# Fitting a nanobody to a cupin from Francisella adeliensis

The surface this nanobody covers on its target, a cupin from Francisella adeliensis, spans several strands and their neighbouring loops. It mixes acidic side chains with aromatic rings and polar groups.

Target sequence: MASNTIQNKSQEKIFDINPENSDEEVFKELYASKNVTIEKILSYGQTTPSNEPYIQDHDEWVLIVEGSAKLKLDDKEYSLTKGESLFVPKNVKHWVTYTENPTIWLAVHIKD

Starting nanobody: EVQLVESGGGLVQAGGSLRLSCVASGIDISKYRQAWYRQPPGNERDWVATIRGKSITSADSVKGRFTVSRDNAKNTLYLQMNSLEPEDTATYYCWDRRHKIWGQGTLVTVSS

A model of the two together, with the target as the first chain:
Amino acid sequence: MASNTIQNKSQEKIFDINPENSDEEVFKELYASKNVTIEKILSYGQTTPSNEPYIQDHDEWVLIVEGSAKLKLDDKEYSLTKGESLFVPKNVKHWVTYTENPTIWLAVHIKD
Amino acid sequence: EVQLVESGGGLVQAGGSLRLSCVASGIDISKYRQAWYRQPPGNERDWVATIRGKSITSADSVKGRFTVSRDNAKNTLYLQMNSLEPEDTATYYCWDRRHKIWGQGTLVTVSS
Repeated sequence: MASNTIQNKSQEKIFDINPENSDEEVFKELYASKNVTIEKILSYGQTTPSNEPYIQDHDEWVLIVEGSAKLKLDDKEYSLTKGESLFVPKNVKHWVTYTENPTIWLAVHIKD
Repeated sequence: EVQLVESGGGLVQAGGSLRLSCVASGIDISKYRQAWYRQPPGNERDWVATIRGKSITSADSVKGRFTVSRDNAKNTLYLQMNSLEPEDTATYYCWDRRHKIWGQGTLVTVSS
């Protein structure tokens, strides 16, 4: 590969976790285009404060790769374990109310 | 070694706009949740807005008027403040939860 060509870098290993004593979630963008962003999320028991619900103007699809989590969308709660996914529609308030330490998520953000 | 430096504050008339910047060094802000807080004169620090991966949320008092964003290439967090009101007068801080570090703050004064 010549100096003026693309050099491949190490790809993110989806099942890798950060050090066991992480006090904060870690995010890694895996892919981005004008309409789609794919990111890996590592949670170590963090939750969304009840007074800080997320709401976004784009659709999101999430998959639990390892571990487990609970999400509240408006007034409904969903429990997800490894291999389960959930569609989070735009403009819907949502909270992560529980994450197992550790939980690995794959999130796909979809913009029109 | 981690440092957060806010800028962009100043005096503005009610109804005006300001864009605050928070330049980070010693950390990669794209990997972690980032937030803006503000401290009105004589009051406690209040949460303003959070960016978590590709998701954003803001306090009800600023919803629709303030927007958090970031430029990962510049390692910089932004707060776009529109339709400013005198009640928005405060020192604005960015917060790095991973390292528990505040910036020095930037003063915003909104005159009627």

All structures here are predicted, and every verdict on binding is computed from them rather than measured. Numbering runs sequentially along each chain and follows no antibody convention. Each mutant is made from, and compared with, the incumbent, the best design so far.

## 1. Gly53His/Ile56Val

In the binder's CDR2 loop, Gly53 grazes target Phe27 and Glu39, and Ile56 grazes target Ile55. Does Gly53His/Ile56Val give better predicted affinity than the starting design has?

Result: No, poorer predicted affinity. The mutant has no reliable placement on the target. Histidine may crowd the space beside glycine, but the two replacements are not separated here.

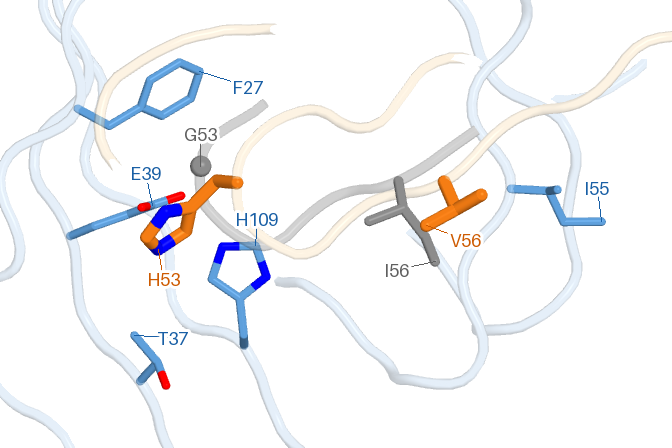
Gly53His/Ile56Val near target Phe27, Glu39 and Ile55, with old side chains gray, new ones orange and target residues blue. Here and below, any dashes link polar atoms that lie close in one sampled model; some don't hold up in repeat predictions, and the text doesn't count them.

## 2. Arg52Gln/Arg98Lys

Binder Arg52, in CDR2, forms a salt bridge with target Glu25 and lies against Phe27 and Tyr54. In CDR3, Arg98 rests on target Glu24. What is the net effect of Arg52Gln/Arg98Lys on predicted binding?

Result: A net predicted loss, with the binding geometry left uncertain. Glutamine is uncharged, so losing the salt bridge is a plausible cause.

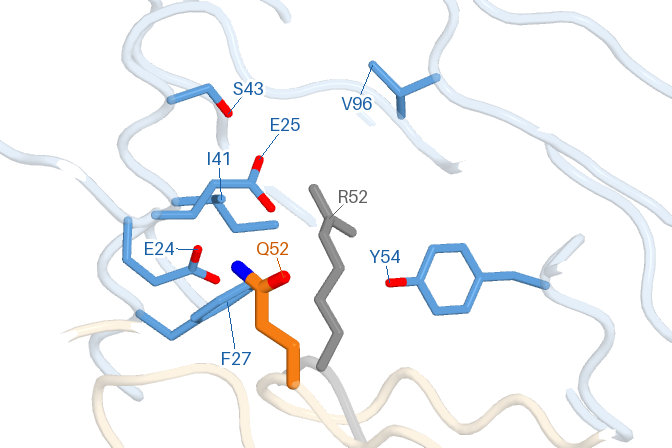
Arg52Gln, laid onto the incumbent's pose, with target Glu25, Phe27 and Tyr54.

## 3. Gly53Asn/Ile56Leu

Binder Gly53 only skims target Phe27 and Glu39, as Ile56 does target Ile55. Following Gly53Asn/Ile56Leu, how does the binder compare with the incumbent?

Result: It is predicted to bind worse, and no dependable complex emerges. Glycine's small size or backbone freedom may matter, although leucine could also contribute.

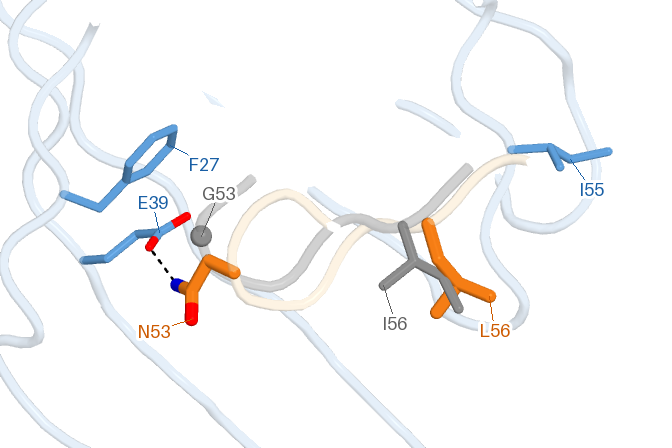
Gly53Asn/Ile56Leu beside target Phe27, Glu39 and Ile55.

## 4. Arg52Val/Ile56Glu

Binder Arg52 engages target Glu25, Phe27 and Tyr54, while binder Ile56 brushes target Ile55. Does Arg52Val/Ile56Glu improve the expected affinity?

Result: No, expected affinity is poorer, and the binder's position is unresolved. Removing a positive charge while adding a negative one probably suits this acidic surface badly.

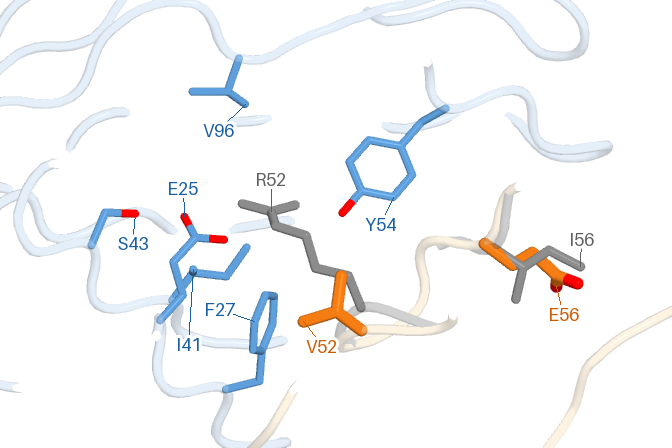
Arg52Val/Ile56Glu with target Glu25, Phe27 and Tyr54.

## 5. Lys54Tyr/Lys100Leu

In CDR2, Lys54 pairs with target Glu29 and leans on Thr37 and His109. In CDR3, Lys100 pairs with target Asp23. What is the net effect of Lys54Tyr/Lys100Leu?

Result: A net loss in modelled binding, without a trustworthy arrangement of the chains. Two salt bridges are given up and a bulky ring arrives, and any of these changes could be responsible.

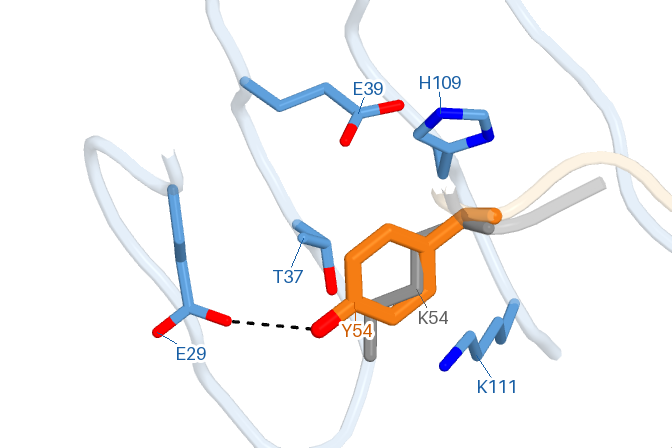
Lys54Tyr among target Glu29, Thr37, Glu39 and His109.

## 6. Ile56Phe

Binder Ile56 makes only marginal contact with target Ile55. Following Ile56Phe alone, how does the binder compare with the incumbent?

Result: It is predicted to bind worse and cannot be placed with confidence. Both side chains are hydrophobic, so the ring's size or shape is the likelier problem.

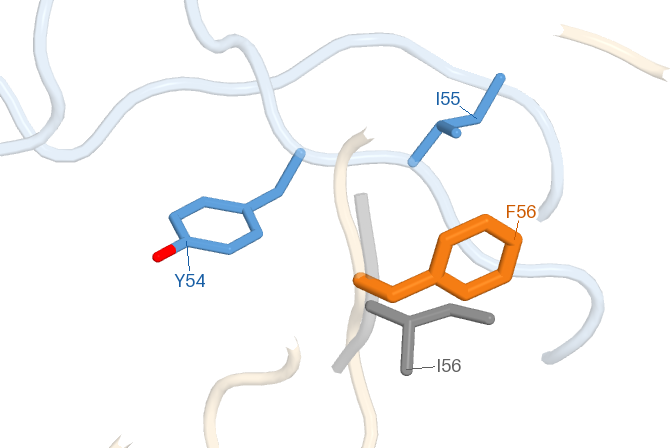
Ile56Phe next to target Tyr54 and Ile55.

## 7. Arg33Val/Arg98Lys

Arg33 in CDR1 and Arg98 in CDR3 both lie against target Glu24, and Arg33 also forms a salt bridge with it. Does Arg33Val/Arg98Lys give better predicted affinity?

Result: Yes, better predicted affinity, and this mutant becomes the incumbent. Val33 sits against target Phe27, while Lys98 stays on target Glu24 and hydrogen-bonds to Ser22. Binder Ser55 also gains contact with target Tyr54. Valine may offer the phenyl ring a useful nonpolar partner while lysine preserves the charge beside the acidic loop, but neither can be credited alone.

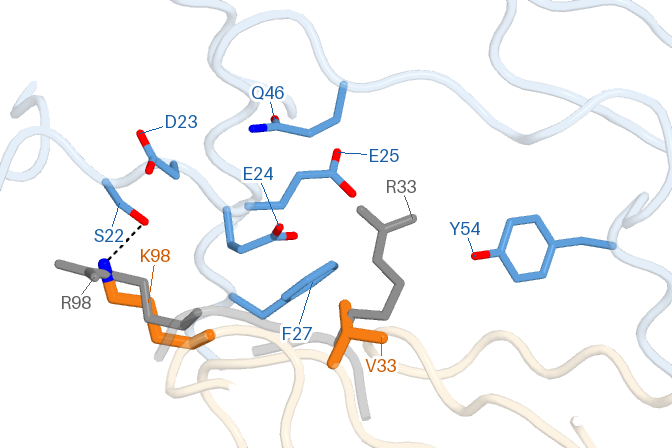
Arg33Val/Arg98Lys with target Ser22, Glu24 and Phe27.

## 8. Arg97Val

Arg97, in CDR3, rests against target Glu24 and forms a salt bridge with it. What is the net effect of altering the incumbent by Arg97Val?

Result: A large net loss in predicted binding, with no credible docking. This single replacement suggests that arginine's reach, its charge or both are important beside the acidic loop.

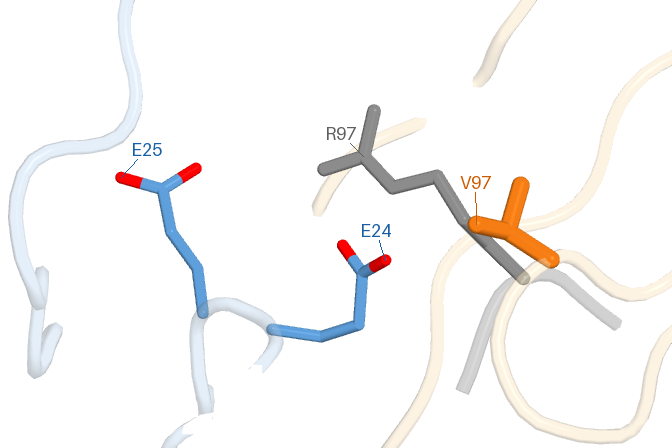
Arg97Val near target Glu24 and Glu25.

## 9. Arg52Tyr/Arg97Tyr

Binder Arg52 pairs with target Glu25 beside Phe27 and Tyr54, and binder Arg97 pairs with target Glu24. How does Arg52Tyr/Arg97Tyr compare with the incumbent?

Result: It is expected to bind far worse, and its orientation is uncertain. Tyrosines supply bulk, but apparently cannot stand in for two flexible, positive side chains facing glutamates.

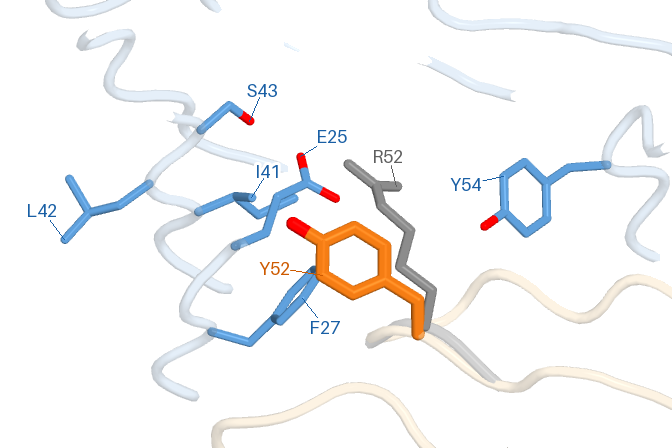
Arg52Tyr, superimposed on the incumbent's pose, with target Glu25, Phe27 and Tyr54.

## 10. Arg52Lys/Arg97Glu

The same two binder arginines, partners of target Glu25 and Glu24, change again. Does Arg52Lys/Arg97Glu give better computed affinity?

Result: No, far poorer computed affinity, with no reliable interface to inspect. Glu97 would probably repel target Glu24. Lys52 keeps its charge but lacks arginine's flat guanidinium group, and its separate effect is unknown.

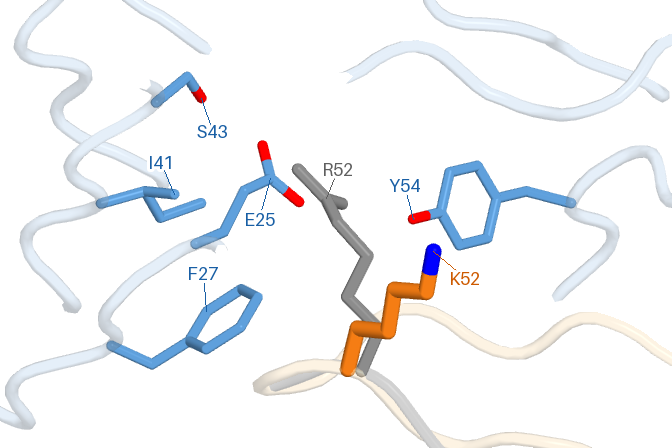
Arg52Lys facing target Glu25, Phe27 and Tyr54.

## 11. Ser55Thr/Arg97Ala

In CDR2, Ser55 touches target Tyr54 and hydrogen-bonds to Gln56, while binder Arg97 pairs with target Glu24. What is the net effect of Ser55Thr/Arg97Ala?

Result: A large net loss in predicted binding, and the complex is poorly defined. Since Arg97Val alone is so costly, shortening that arginine could explain the loss without any harm from threonine.

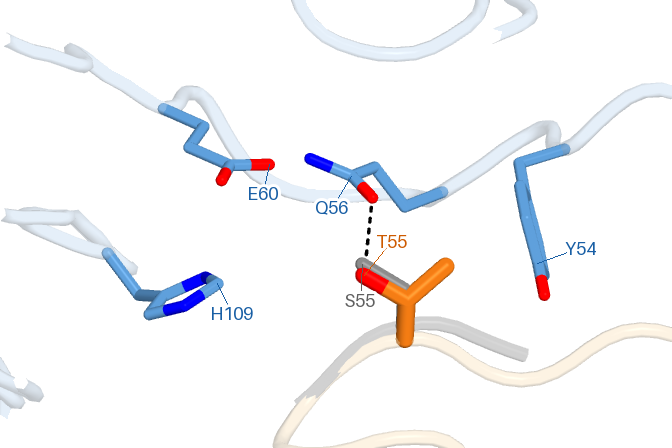
Ser55Thr with target Tyr54, Gln56 and Glu60.

## 12. Ser30Arg/Gly53Asn

Ser30, in CDR1, just reaches target Phe27, and binder Gly53 lightly meets target Phe27 and Glu39. Following Ser30Arg/Gly53Asn, how does the binder compare with the incumbent?

Result: It is modelled as binding far worse, with no convincing placement. Gly53Asn now features in two losses, which casts suspicion on it without isolating it.

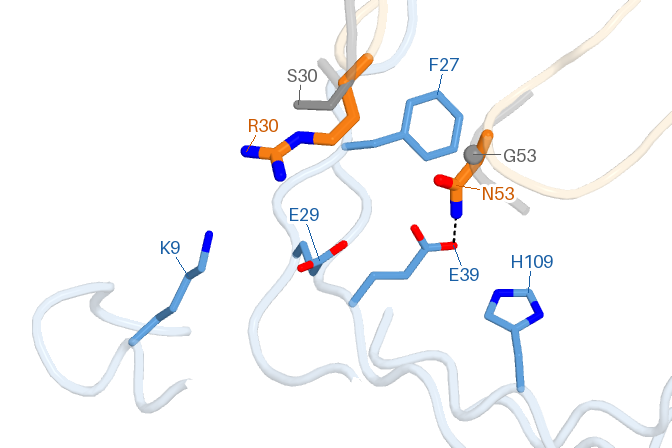
Ser30Arg/Gly53Asn near target Phe27, Glu29 and Glu39.

## 13. Lys54Gly/Ser55Asp

In the incumbent, Lys54 lies against target Thr37 and His109, and Ser55 contacts target Tyr54 and Gln56. Does Lys54Gly/Ser55Asp give better predicted affinity?

Result: Yes, predicted affinity improves, and both replacements are carried forward. The Gly54 backbone hydrogen-bonds to target Glu39. Asp55 nestles against target Tyr54 and Gln56, hydrogen-bonding to Gln56 and His94. Binder Thr57 also gains contact with target Glu52, including a hydrogen bond to its backbone.

Glycine may let the loop settle closer while aspartate accepts hydrogen bonds. Together they appear to outweigh any repulsion between Asp55 and nearby target Glu60.

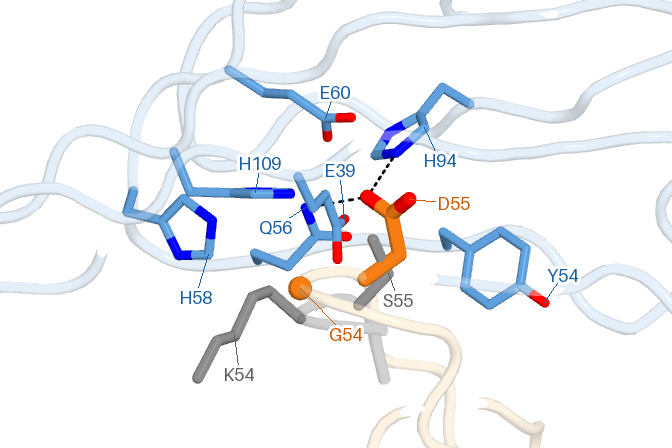
Lys54Gly/Ser55Asp among target Glu39, Gln56, Glu60 and His94.

## 14. Thr57Gly

Thr57, in CDR2, hydrogen-bonds to the backbone of target Glu52 and Pro53 and presses against Glu52 and Tyr54. What is the net effect of Thr57Gly?

Result: A large net gain in predicted binding, making this the incumbent. Gly57 only brushes target Pro53, Tyr54 and Ile55, but contacts appear elsewhere. Binder framework residue Tyr37 hydrogen-bonds to target Glu52, framework Trp47 meets target Pro53, and CDR2 Thr50 meets target Tyr54. Threonine may have been propping the surfaces apart, so that its own hydrogen bonds came at the expense of a broader fit.

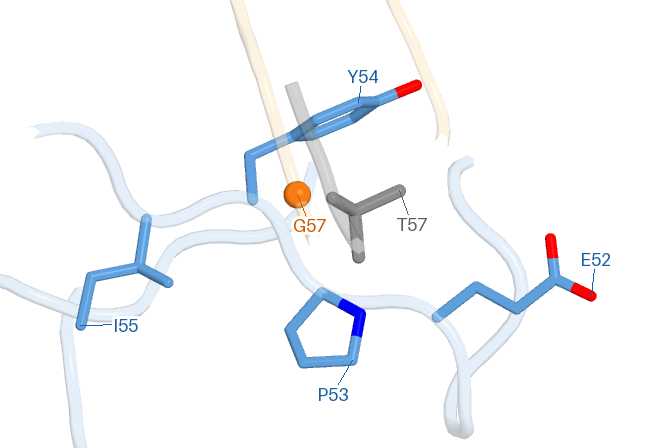
Thr57Gly beside target Glu52, Pro53, Tyr54 and Ile55.

## 15. Gly53Tyr/Ile56Leu

Binder Gly53 still grazes target Phe27 and Glu39, and Ile56 now shares a backbone hydrogen bond with target Ile55. How does Gly53Tyr/Ile56Leu compare with the incumbent?

Result: It is predicted to bind worse. Tyr53 contacts target Phe27, Glu29 and Glu39 and hydrogen-bonds to Glu29, while Leu56 keeps the backbone bond and touches target Gln56. However, binder Gly54 loses its hydrogen bond to target Glu39. The added bulk may shift the loop, costing more than the new contacts return.

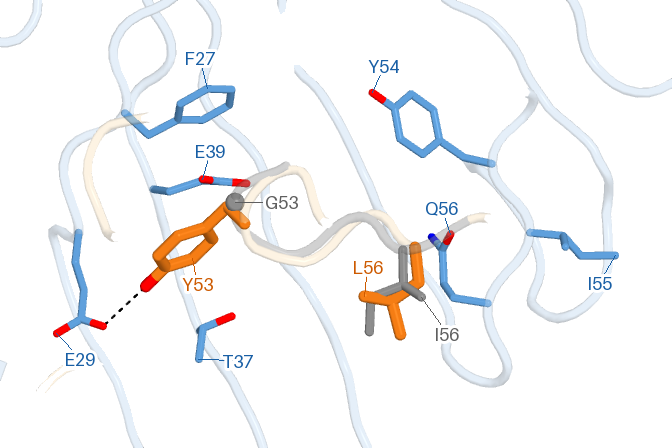
Gly53Tyr/Ile56Leu with target Phe27, Glu29, Glu39, Ile55 and Gln56.

## 16. Ser30His

Binder Ser30 has only a glancing contact with target Phe27. Does Ser30His improve the expected affinity?

Result: No, expected affinity is about equal, and the incumbent stays. Histidine touches target Phe27 just as lightly, suggesting that this position lies at the fringe of the interface.

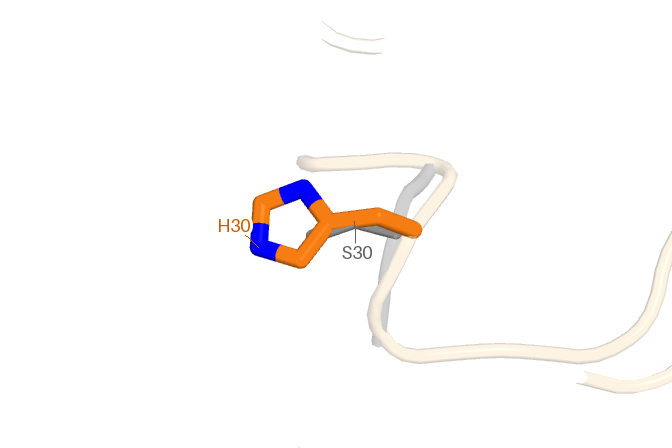
Ser30His, with no target residue close enough to be drawn.

## 17. Ile56Val

Binder Ile56 holds target Ile55 through a hydrogen bond between their backbones. What is the net effect of Ile56Val?

Result: No appreciable net effect on predicted binding, so isoleucine is retained. Val56 keeps the bond and adds contact with target Gln56. A similar branched side chain probably supports the same backbone pairing.

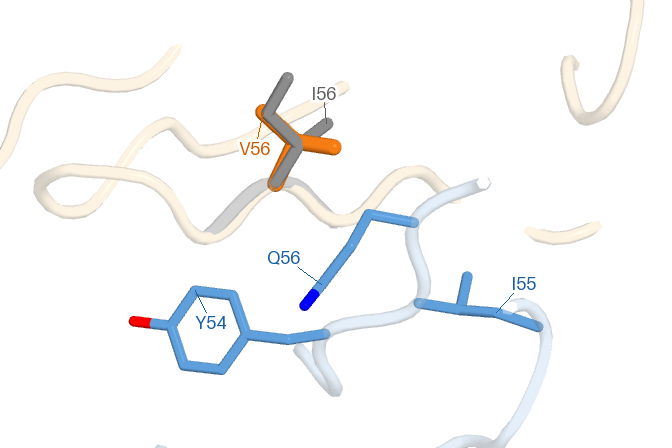
Ile56Val alongside target Tyr54, Ile55 and Gln56.

## What does this target want from a binder?

The best design is mutant 14, which carries Arg33Val/Lys54Gly/Ser55Asp/Thr57Gly/Arg98Lys. It is predicted to bind far better than the starting nanobody, and its interface is modelled with confidence.

Final sequence: EVQLVESGGGLVQAGGSLRLSCVASGIDISKYVQAWYRQPPGNERDWVATIRGGDIGSADSVKGRFTVSRDNAKNTLYLQMNSLEPEDTATYYCWDRKHKIWGQGTLVTVSS

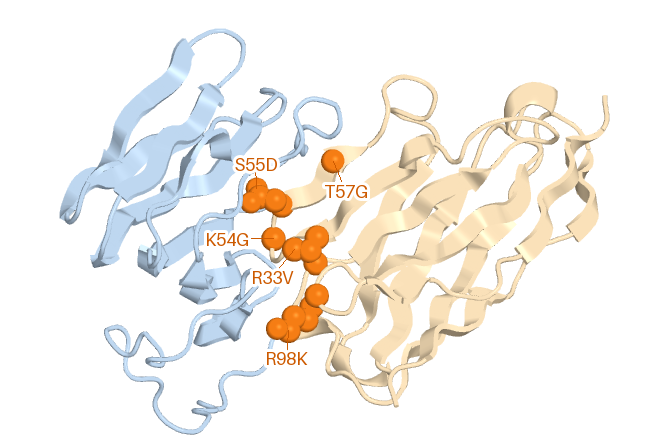
The whole final complex, with the target pale blue, the binder pale orange and side chains that differ from the start as orange spheres.

The predictions favor long, positive side chains facing the target's acidic loop. In the final model, binder Arg52 forms a salt bridge with target Glu25, binder Lys98 forms one with target Asp23, and both Arg97 and Lys98 rest on target Glu24. Every mutant lacking Arg52 or Arg97 fares worse, though only Arg97 is tested alone.

They also favor covering the target's aromatic rings. Target Phe27 meets binder Val33 and Arg52 and shares a backbone hydrogen bond with binder Lys31, while target Tyr54 meets binder Thr50, Arg52 and Asp55.

In CDR2, the preferred pattern is glycine at 53, 54 and 57, a hydrogen-bond acceptor such as aspartate at 55, and isoleucine or valine at 56. This compact loop seems to leave room for the framework, where Tyr37 and Trp47 reach target Glu52 and Asp60 pairs with target Lys93.

The predictions argue against giving up Arg52 or Arg97, placing phenylalanine at 56 and, on evidence from paired replacements only, enlarging Gly53. On this surface, removing a side chain can do more for modelled binding than adding local contacts.